Mutating a minibinder against a DksA/TraR zinc finger protein

The target comes from a Catellatospora zinc finger DksA/TraR C4-type domain-containing protein: MNAEGETMTPETDAVDLTDLGRMLRQRHDDTAEQLRGLREQTGSVLAGESGSGDAADVGTLAVESSEQAALAAALAEQLARLRAAVARLDAGTFGVCERCGKQVPPVRLQVMPWVTHCVPCQSAAEKRR

The starting minibinder is: NMVADNLAELRASVPEDVTAQDTLRLSQMAERMLPNYEAVMDAKAAAAGGGAERVRPEKLRGKIPFQLKANEILESAFIRADENEKARQ

Predicted complex (target, then binder):
Amino acid sequence: MNAEGETMTPETDAVDLTDLGRMLRQRHDDTAEQLRGLREQTGSVLAGESGSGDAADVGTLAVESSEQAALAAALAEQLARLRAAVARLDAGTFGVCERCGKQVPPVRLQVMPWVTHCVPCQSAAEKRR
Amino acid sequence: NMVADNLAELRASVPEDVTAQDTLRLSQMAERMLPNYEAVMDAKAAAAGGGAERVRPEKLRGKIPFQLKANEILESAFIRADENEKARQ
């Protein structure tokens, strides 16, 4: 019996998960950098970085039309999902459905390596919303 | 605009009887819809010898919404594929 814990996935899945894990970390780092750059670009306008008193000056620089604010919110949400997925990679639970404990199918991980649910569990979660 | 057209094309490419294997093909299609046109635009500006467009910031803003929306389309395709598989038995 191997002492290194080789009782997980088939050999092919283990190799694919390593490559998918690298791509996941790169996607996380890229997304974090994109969000940081976006917030720096609009940071004084969005500002709440340190002081809110001067924000009453004039709302003329509320240039986050709904589009830019929506982009930042979407990036922040995606980043939170990527962070949680990276944490699962570090904990050794990457590719295991968070709800039912079954293996997420390899095709789903190839397409969306950040997911935490198999399709049935994801579908059930979407219906509760 | 190019992002909206690509999203419409991706959404139209999801068949009603989609399968899990189809979603892999659709994801590869979505990746090809992110043409690396920054390099093309830089080459065009260099060849023209002036008047370079301010493309880089707008390129990033277009790329991010496309990727996020494409992921939503692909997730819906996975869910439909699972429903289709269950309906077959």
């Amino acid at each position: 019996m191997n002492a290194e814990g080789e009782t997980m996935t088939p050999e092919t899945d283990a190799v694919d998960l390593t490559d998918l894990g690298r791509m996941l970390r790169q996607r996380h780092d890229d997304t974090a950098e994109q969000l940081r750059g976006l917030r720096e670009q609009t940071g004084s306008v969005l500002a709440g970085e340190s002081g809110s008193g001067d924000a009453a000056d004039v709302g003329t620089l509320a240039v986050e039309s709904s589009e830019q604010a929506a982009l930042a919110a979407a990036l922040a949400e995606q980043l939170a999902r990527l962070r949680a997925a990276v944490a699962r990679l570090d904990a050794g639970t990457f590719g295991v459905c968070e709800r039912c404990g079954k293996q997420v199918p390899p095709v789903r991980l190839q397409v969306m390596p950040w997911v935490t649910h198999c399709v049935p569990c994801q579908s059930a979660a979407e219906k509760r919303r | 605009n190019m992002v909206a057209d690509n999203l419409a094309e991706l959404r139209a490419s999801v068949p009603e009887d989609v399968t899990a294997q189809d979603t892999l093909r659709l994801s590869q299609m979505a990746e090809r819809m992110l043409p690396n046109y920054e390099a093309v635009m830089d080459a065009k500006a260099a060849a023209a010898g002036g008047g370079a467009e301010r493309v880089r910031p707008e390129k990033l803003r277009g790329k991010i919404p496309f990727q996020l929306k494409a992921n939503e389309i692909l997730e819906s395709a996975f869910i439909r594929a699972d429903e289709n598989e269950k309906a077959r038995q």

The site combines nonpolar target side chains, including helical L71, L75, V111 and V119 and loop residues M112 and W114, with polar ones such as R108 and S123. The binder meets them with its second and third helices. All structures and binding outcomes here are computer predictions, not measurements. Each variant is made from the best design so far, called the parent sequence.

1. T23→I and L24→Y change helix 2, where T23 grazes target V111 and L24 rests against it; N71→R replaces a helix 3 neighbor of target W114. This form is predicted to grip the target less tightly and is dropped. I23 meets target V111, while Y24 moves to target V107 and Q110. R71 touches target M112 and W114 but lies near target R81, so charge repulsion may contribute.

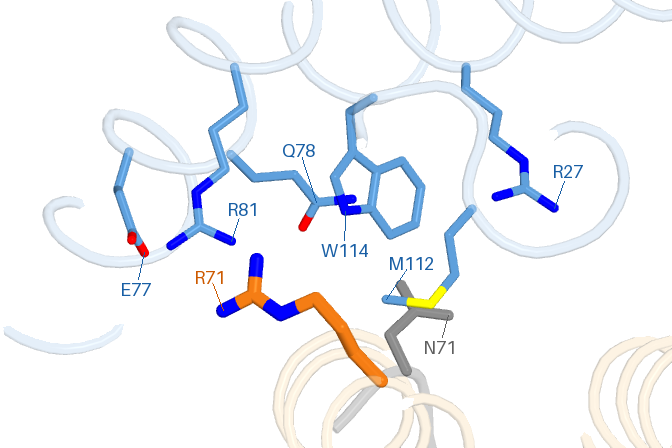
N71→R, with the old side chain gray, the new one orange, and target residues including R81, M112 and W114 blue. These views use one predicted model apiece and draw its polar contacts as dashes; the text counts only contacts that most of the models share.

2. I79→K puts a charge where helix 3 lies against target S123. In the model, this renders the binder far less sticky, and the parent sequence stays. No reliable bound arrangement emerges, but the position plausibly prefers a branched hydrocarbon to a flexible, charged chain.

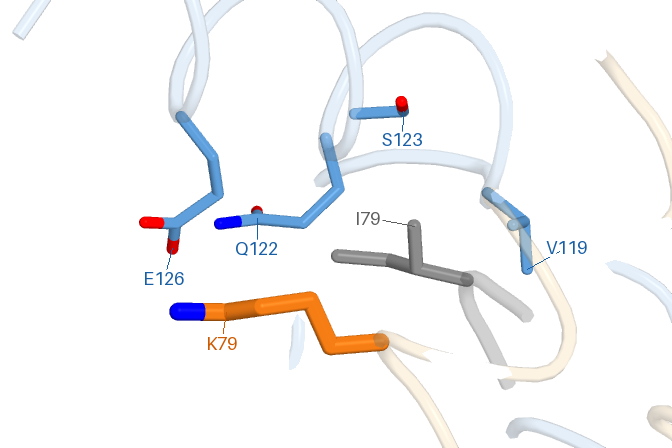
I79→K, overlaid on the parent pose, with target V119, Q122, S123 and E126.

3. R61→Q, N71→W and F78→D come together. R61 brushes target L71, N71 adjoins target W114, and F78 nestles among target V107, R108, V111, M112 and V119. The variant is predicted to be a far poorer binder, cannot be placed with confidence, and is discarded. Burying a carboxylate in place of an aromatic ring is a likely cost, though it is not tested alone.

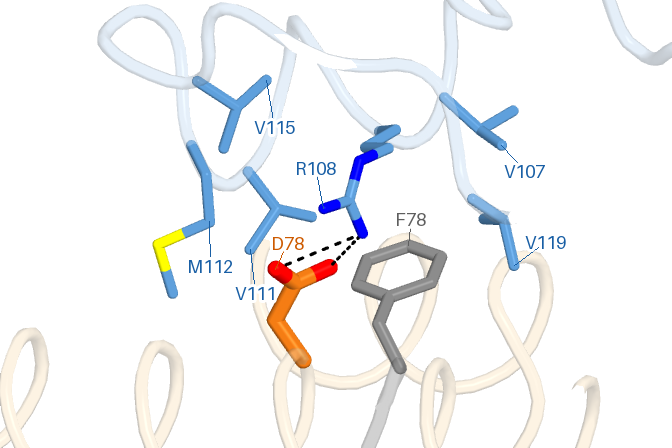
F78→D among target V107, R108, V111, M112 and V119.

4. R61→Y and L68→Q alter light contacts, the first with target L71 and the second with target A74 and Q78. E75→W replaces an acid that pairs with target R108 and touches target M112 and Q122. Estimated affinity is far below that of the parent sequence, which stands. Without a dependable structure, loss of the salt bridge is only a suspected cause.

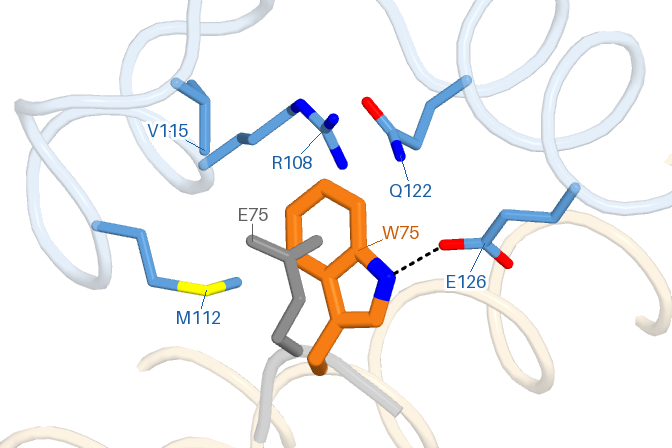
E75→W with target R108, M112, Q122 and E126.

5. N71→V and E75→I put branched hydrocarbons in place of the polar partners of target W114 and R108. This form is expected to grip far less tightly and is set aside. Its placement is uncertain, but nonpolar bulk seems a poor substitute at one or both positions.

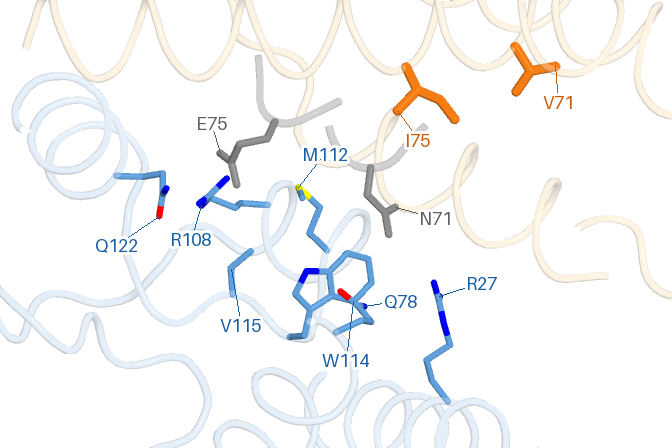
E75→I and N71→V, overlaid on the parent pose, with target R108, M112 and W114.

6. T23→V, R61→Q and K86→R change residues that skim target V111, L71 and P120, respectively. Together they render the modelled binder stickier, and this becomes the parent sequence. Q61 settles against target L71, V23 remains marginal, and R86 has no lasting partner. Binder L24 gains target V107 and binder P57 gains target E64, while binder E75 loses target Q122. Closer packing may explain the gain, but no single mutation can claim it.

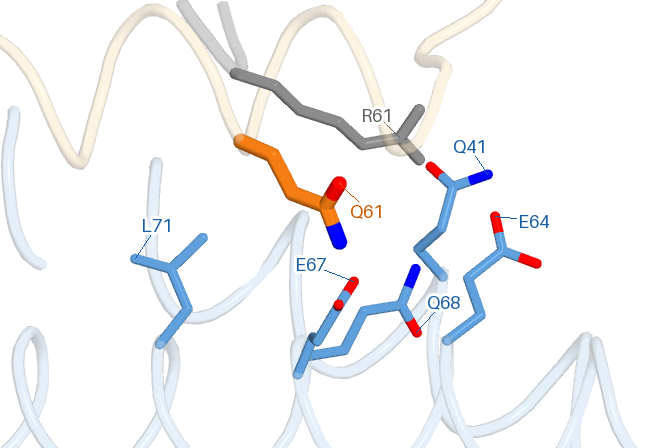
R61→Q with target Q41, E64, E67, Q68 and L71.

7. L74→F enlarges a helix 3 residue lying on target V111, and S76→K changes one with no regular partner. The pair makes a better predicted binder and is carried forward. F74 still meets target V111 and K76 remains free. Binder V55 loses a backbone hydrogen bond to target Q41, binder P57 leaves target E64, and binder E75 nears the like-charged target E126. These contacts do not explain the improvement.

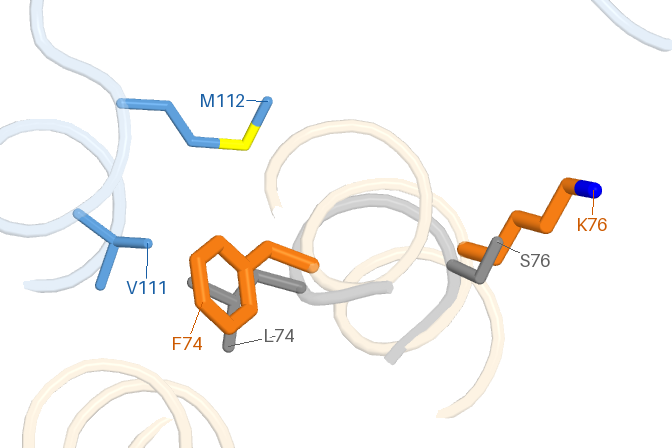
L74→F and S76→K with target V111 and M112.

8. V55→Y, I64→Q and E75→T span helix 3. V55 has no stable contact, I64 lies against target Q34, L71 and L75, and E75 pairs with target R108. Estimated affinity falls far below the parent's, and the variant is dropped. The binder shifts: Y55 reaches target Q68 and Q64 hydrogen-bonds to target Q34, but the salt bridge and position 64's leucine contacts vanish. Those losses probably outweigh the gains.

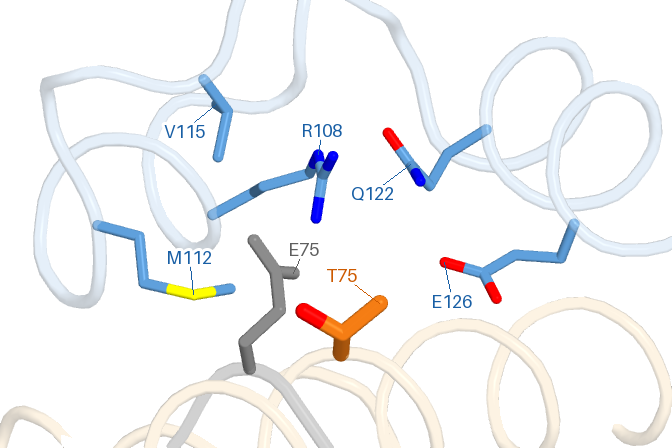
E75→T with target R108, M112, Q122 and E126.

9. N71→R, E75→D and F78→K alter the partners of target W114, target R108 and the nonpolar patch around target M112. This form is predicted to hold the target far less tightly and is not kept. No convincing complex results. A shorter acid may miss its partner, and either new positive charge may be repelled by target arginines.

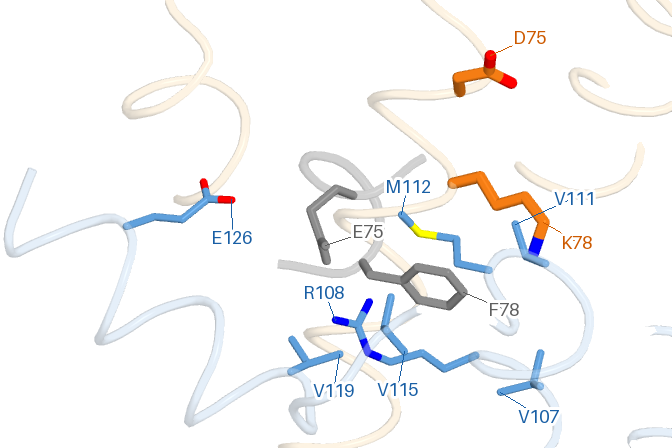
F78→K and E75→D, overlaid on the parent pose, with target R108, V111, M112 and V119.

10. R56→L removes a helix 3 charge that just reaches target Q41. The modelled binder is about as sticky as before, so the parent sequence stays. L56 makes no persistent contact, suggesting that this position contributes little.

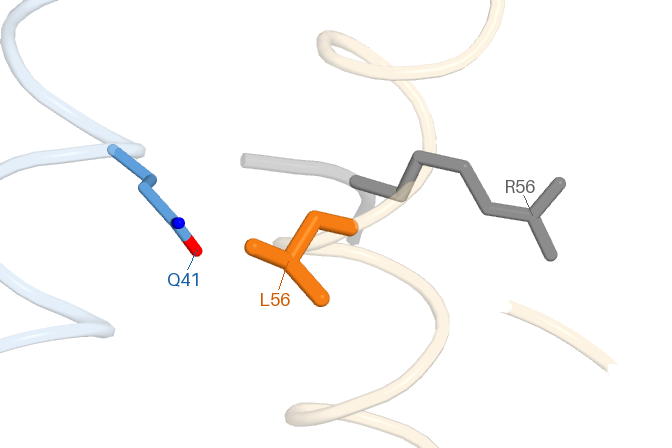
R56→L near target Q41, with the parent overlaid on the new pose.

11. N71→M, I79→N and R86→W replace residues touching target W114, S123 and, faintly, P120. The result is a far poorer predicted binder, with no trustworthy placement, and is discarded. As in variant 2, making position 79 polar may be costly, though the other mutations could share the blame.

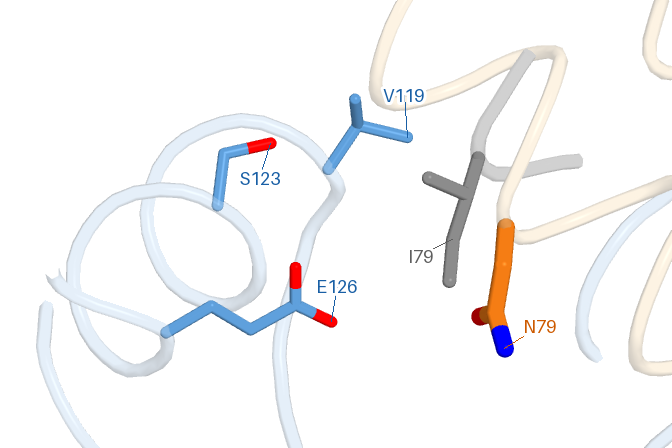
I79→N with target V119, S123 and E126.

12. L24→S shrinks a residue covering target V107, Q110 and V111, while Q61→R restores arginine at a position now without a steady partner. Estimated affinity is lower, and the parent sequence remains. R61 meets target L71 and forms a salt bridge with target E67, but S24 scarcely reaches the leucine's former neighbors. Lost nonpolar packing appears to outweigh the new charge pair.

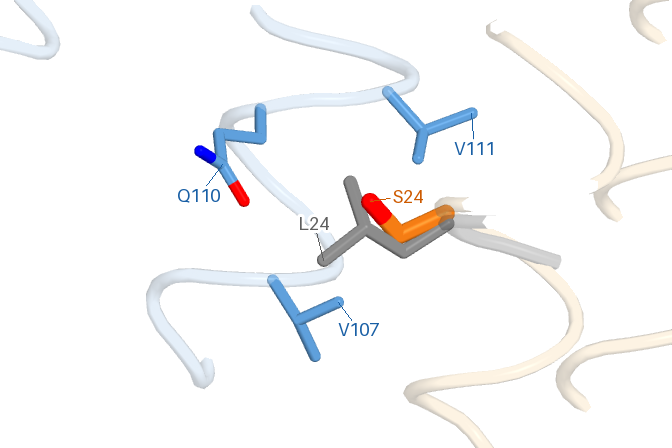
L24→S with target V107, Q110 and V111.

13. L60→F enlarges a helix 3 residue set against target L38, Q68 and L71, and F74→L restores leucine beside target V111. This form is computed to grip less tightly and is dropped. L74 keeps its partner, but F60 disengages and binder Q67 loses its hydrogen bond to target Q34. Binder E31 does gain a salt bridge with target R27. The ring at position 60 may not fit the space leucine occupies.

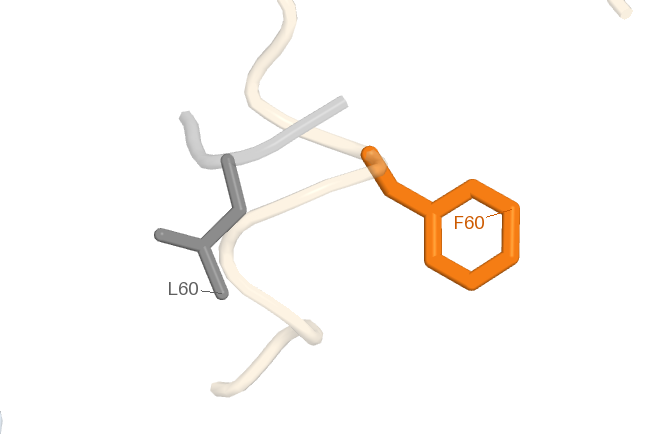
L60→F, with the parent overlaid on the new pose and no target residue close enough to draw.

14. P57→R replaces a proline early in helix 3 that grazes target Q41. It renders the binder stickier in the model and joins the parent sequence. R57 lies along target Q41 and V45. Binder L60 gains target Q34, binder I64 gains target L38, and binder E31 pairs with target R27. Longer reach probably helps, and removing proline may also let the helix settle.

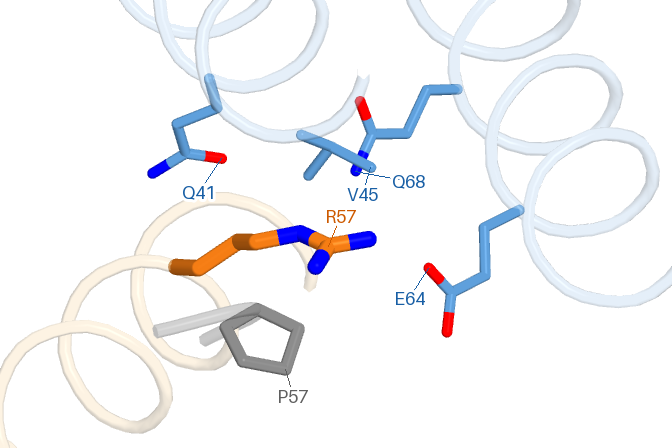
P57→R with target Q41, V45, E64 and Q68, the parent overlaid on the new pose.

15. R56→M, F74→L and I79→R change a faint contact with target Q41 and closer ones with target V111 and S123. They make a far poorer predicted binder and are not kept. R79 forms a salt bridge with target E126, but M56 is unengaged, L74 hardly reaches target V111, and binder E31 loses target R27. Variant 2 makes the loss of isoleucine a likely contributor.

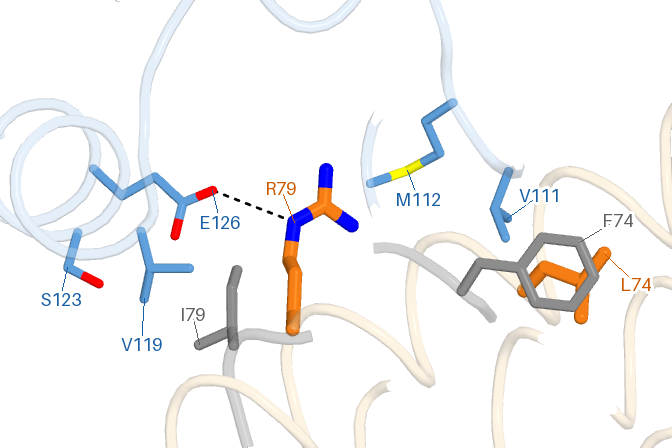
I79→R and F74→L with target V111, M112, S123 and E126.

16. A20→G and E31→L in helix 2 accompany Q67→L in helix 3. A20 brushes target V107, E31 pairs with target R27, and Q67 hydrogen-bonds to target Q34. Estimated affinity is lower, so the parent sequence stands. G20 stays peripheral, L31 loses contact, and L67 only skims target Q34. Leucine can supply neither polar interaction, a plausible cost, and glycine may loosen the helix.

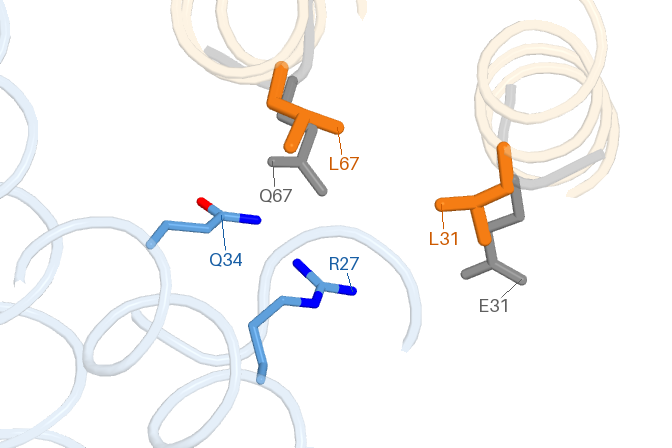
E31→L and Q67→L with target R27 and Q34.

17. R57→K changes the partner of target Q41 and V45, and Q61→R changes a loose neighbor of target L38, Q41, Q68 and L71. This form is predicted to grip about as tightly, leaving the parent sequence in place. K57 keeps target Q41, adding a backbone hydrogen bond there and a hydrogen bond to target S44, while R61 rests on target Q68. These may offset the lost contact with target V45.

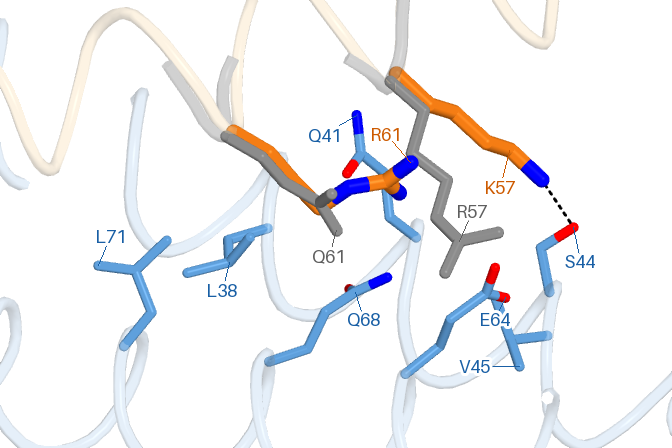
R57→K and Q61→R with target Q41, S44, V45 and Q68.

The best design is variant 14, predicted to bind far better than the start and modelled with a confident interface. It carries T23→V, P57→R, R61→Q, L74→F, S76→K and K86→R: NMVADNLAELRASVPEDVTAQDVLRLSQMAERMLPNYEAVMDAKAAAAGGGAERVRREKLQGKIPFQLKANEIFEKAFIRADENERARQ

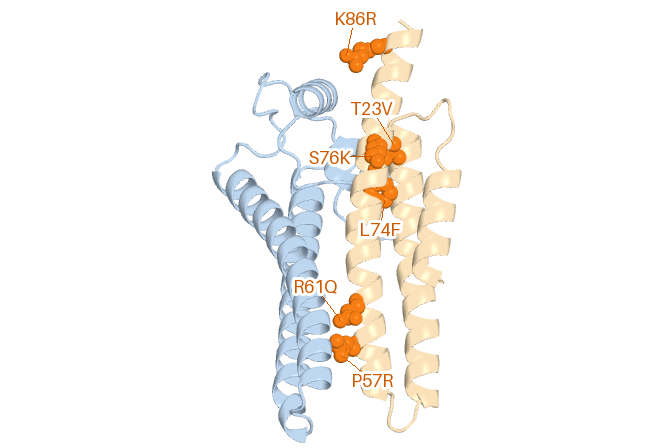
The final complex, with the target pale blue, the binder pale orange, and side chains that differ from the start as orange spheres.

The predictions favor a binder whose third helix carries most of the interface: aromatic F78 among target V111, M112 and V119, glutamate at 75 facing target R108, and isoleucine at 79 against target S123. They also favor aliphatic L60 and I64 near target L38, L24 over target V111, and a long, basic side chain at 57. Binder F74 is retained, as are the polar E31, Q67 and N71, facing target R27, Q34 and W114. Of these preferences, only those at 57 and 79 are supported by single mutations; the rest are inferred from combinations.

The predictions argue against charge at binder position 78, polar or charged residues at 79, replacing glutamate at 75, a small polar residue at 24 and a ring at 60. A new salt bridge is not expected to make up for giving away well-fitted nonpolar packing.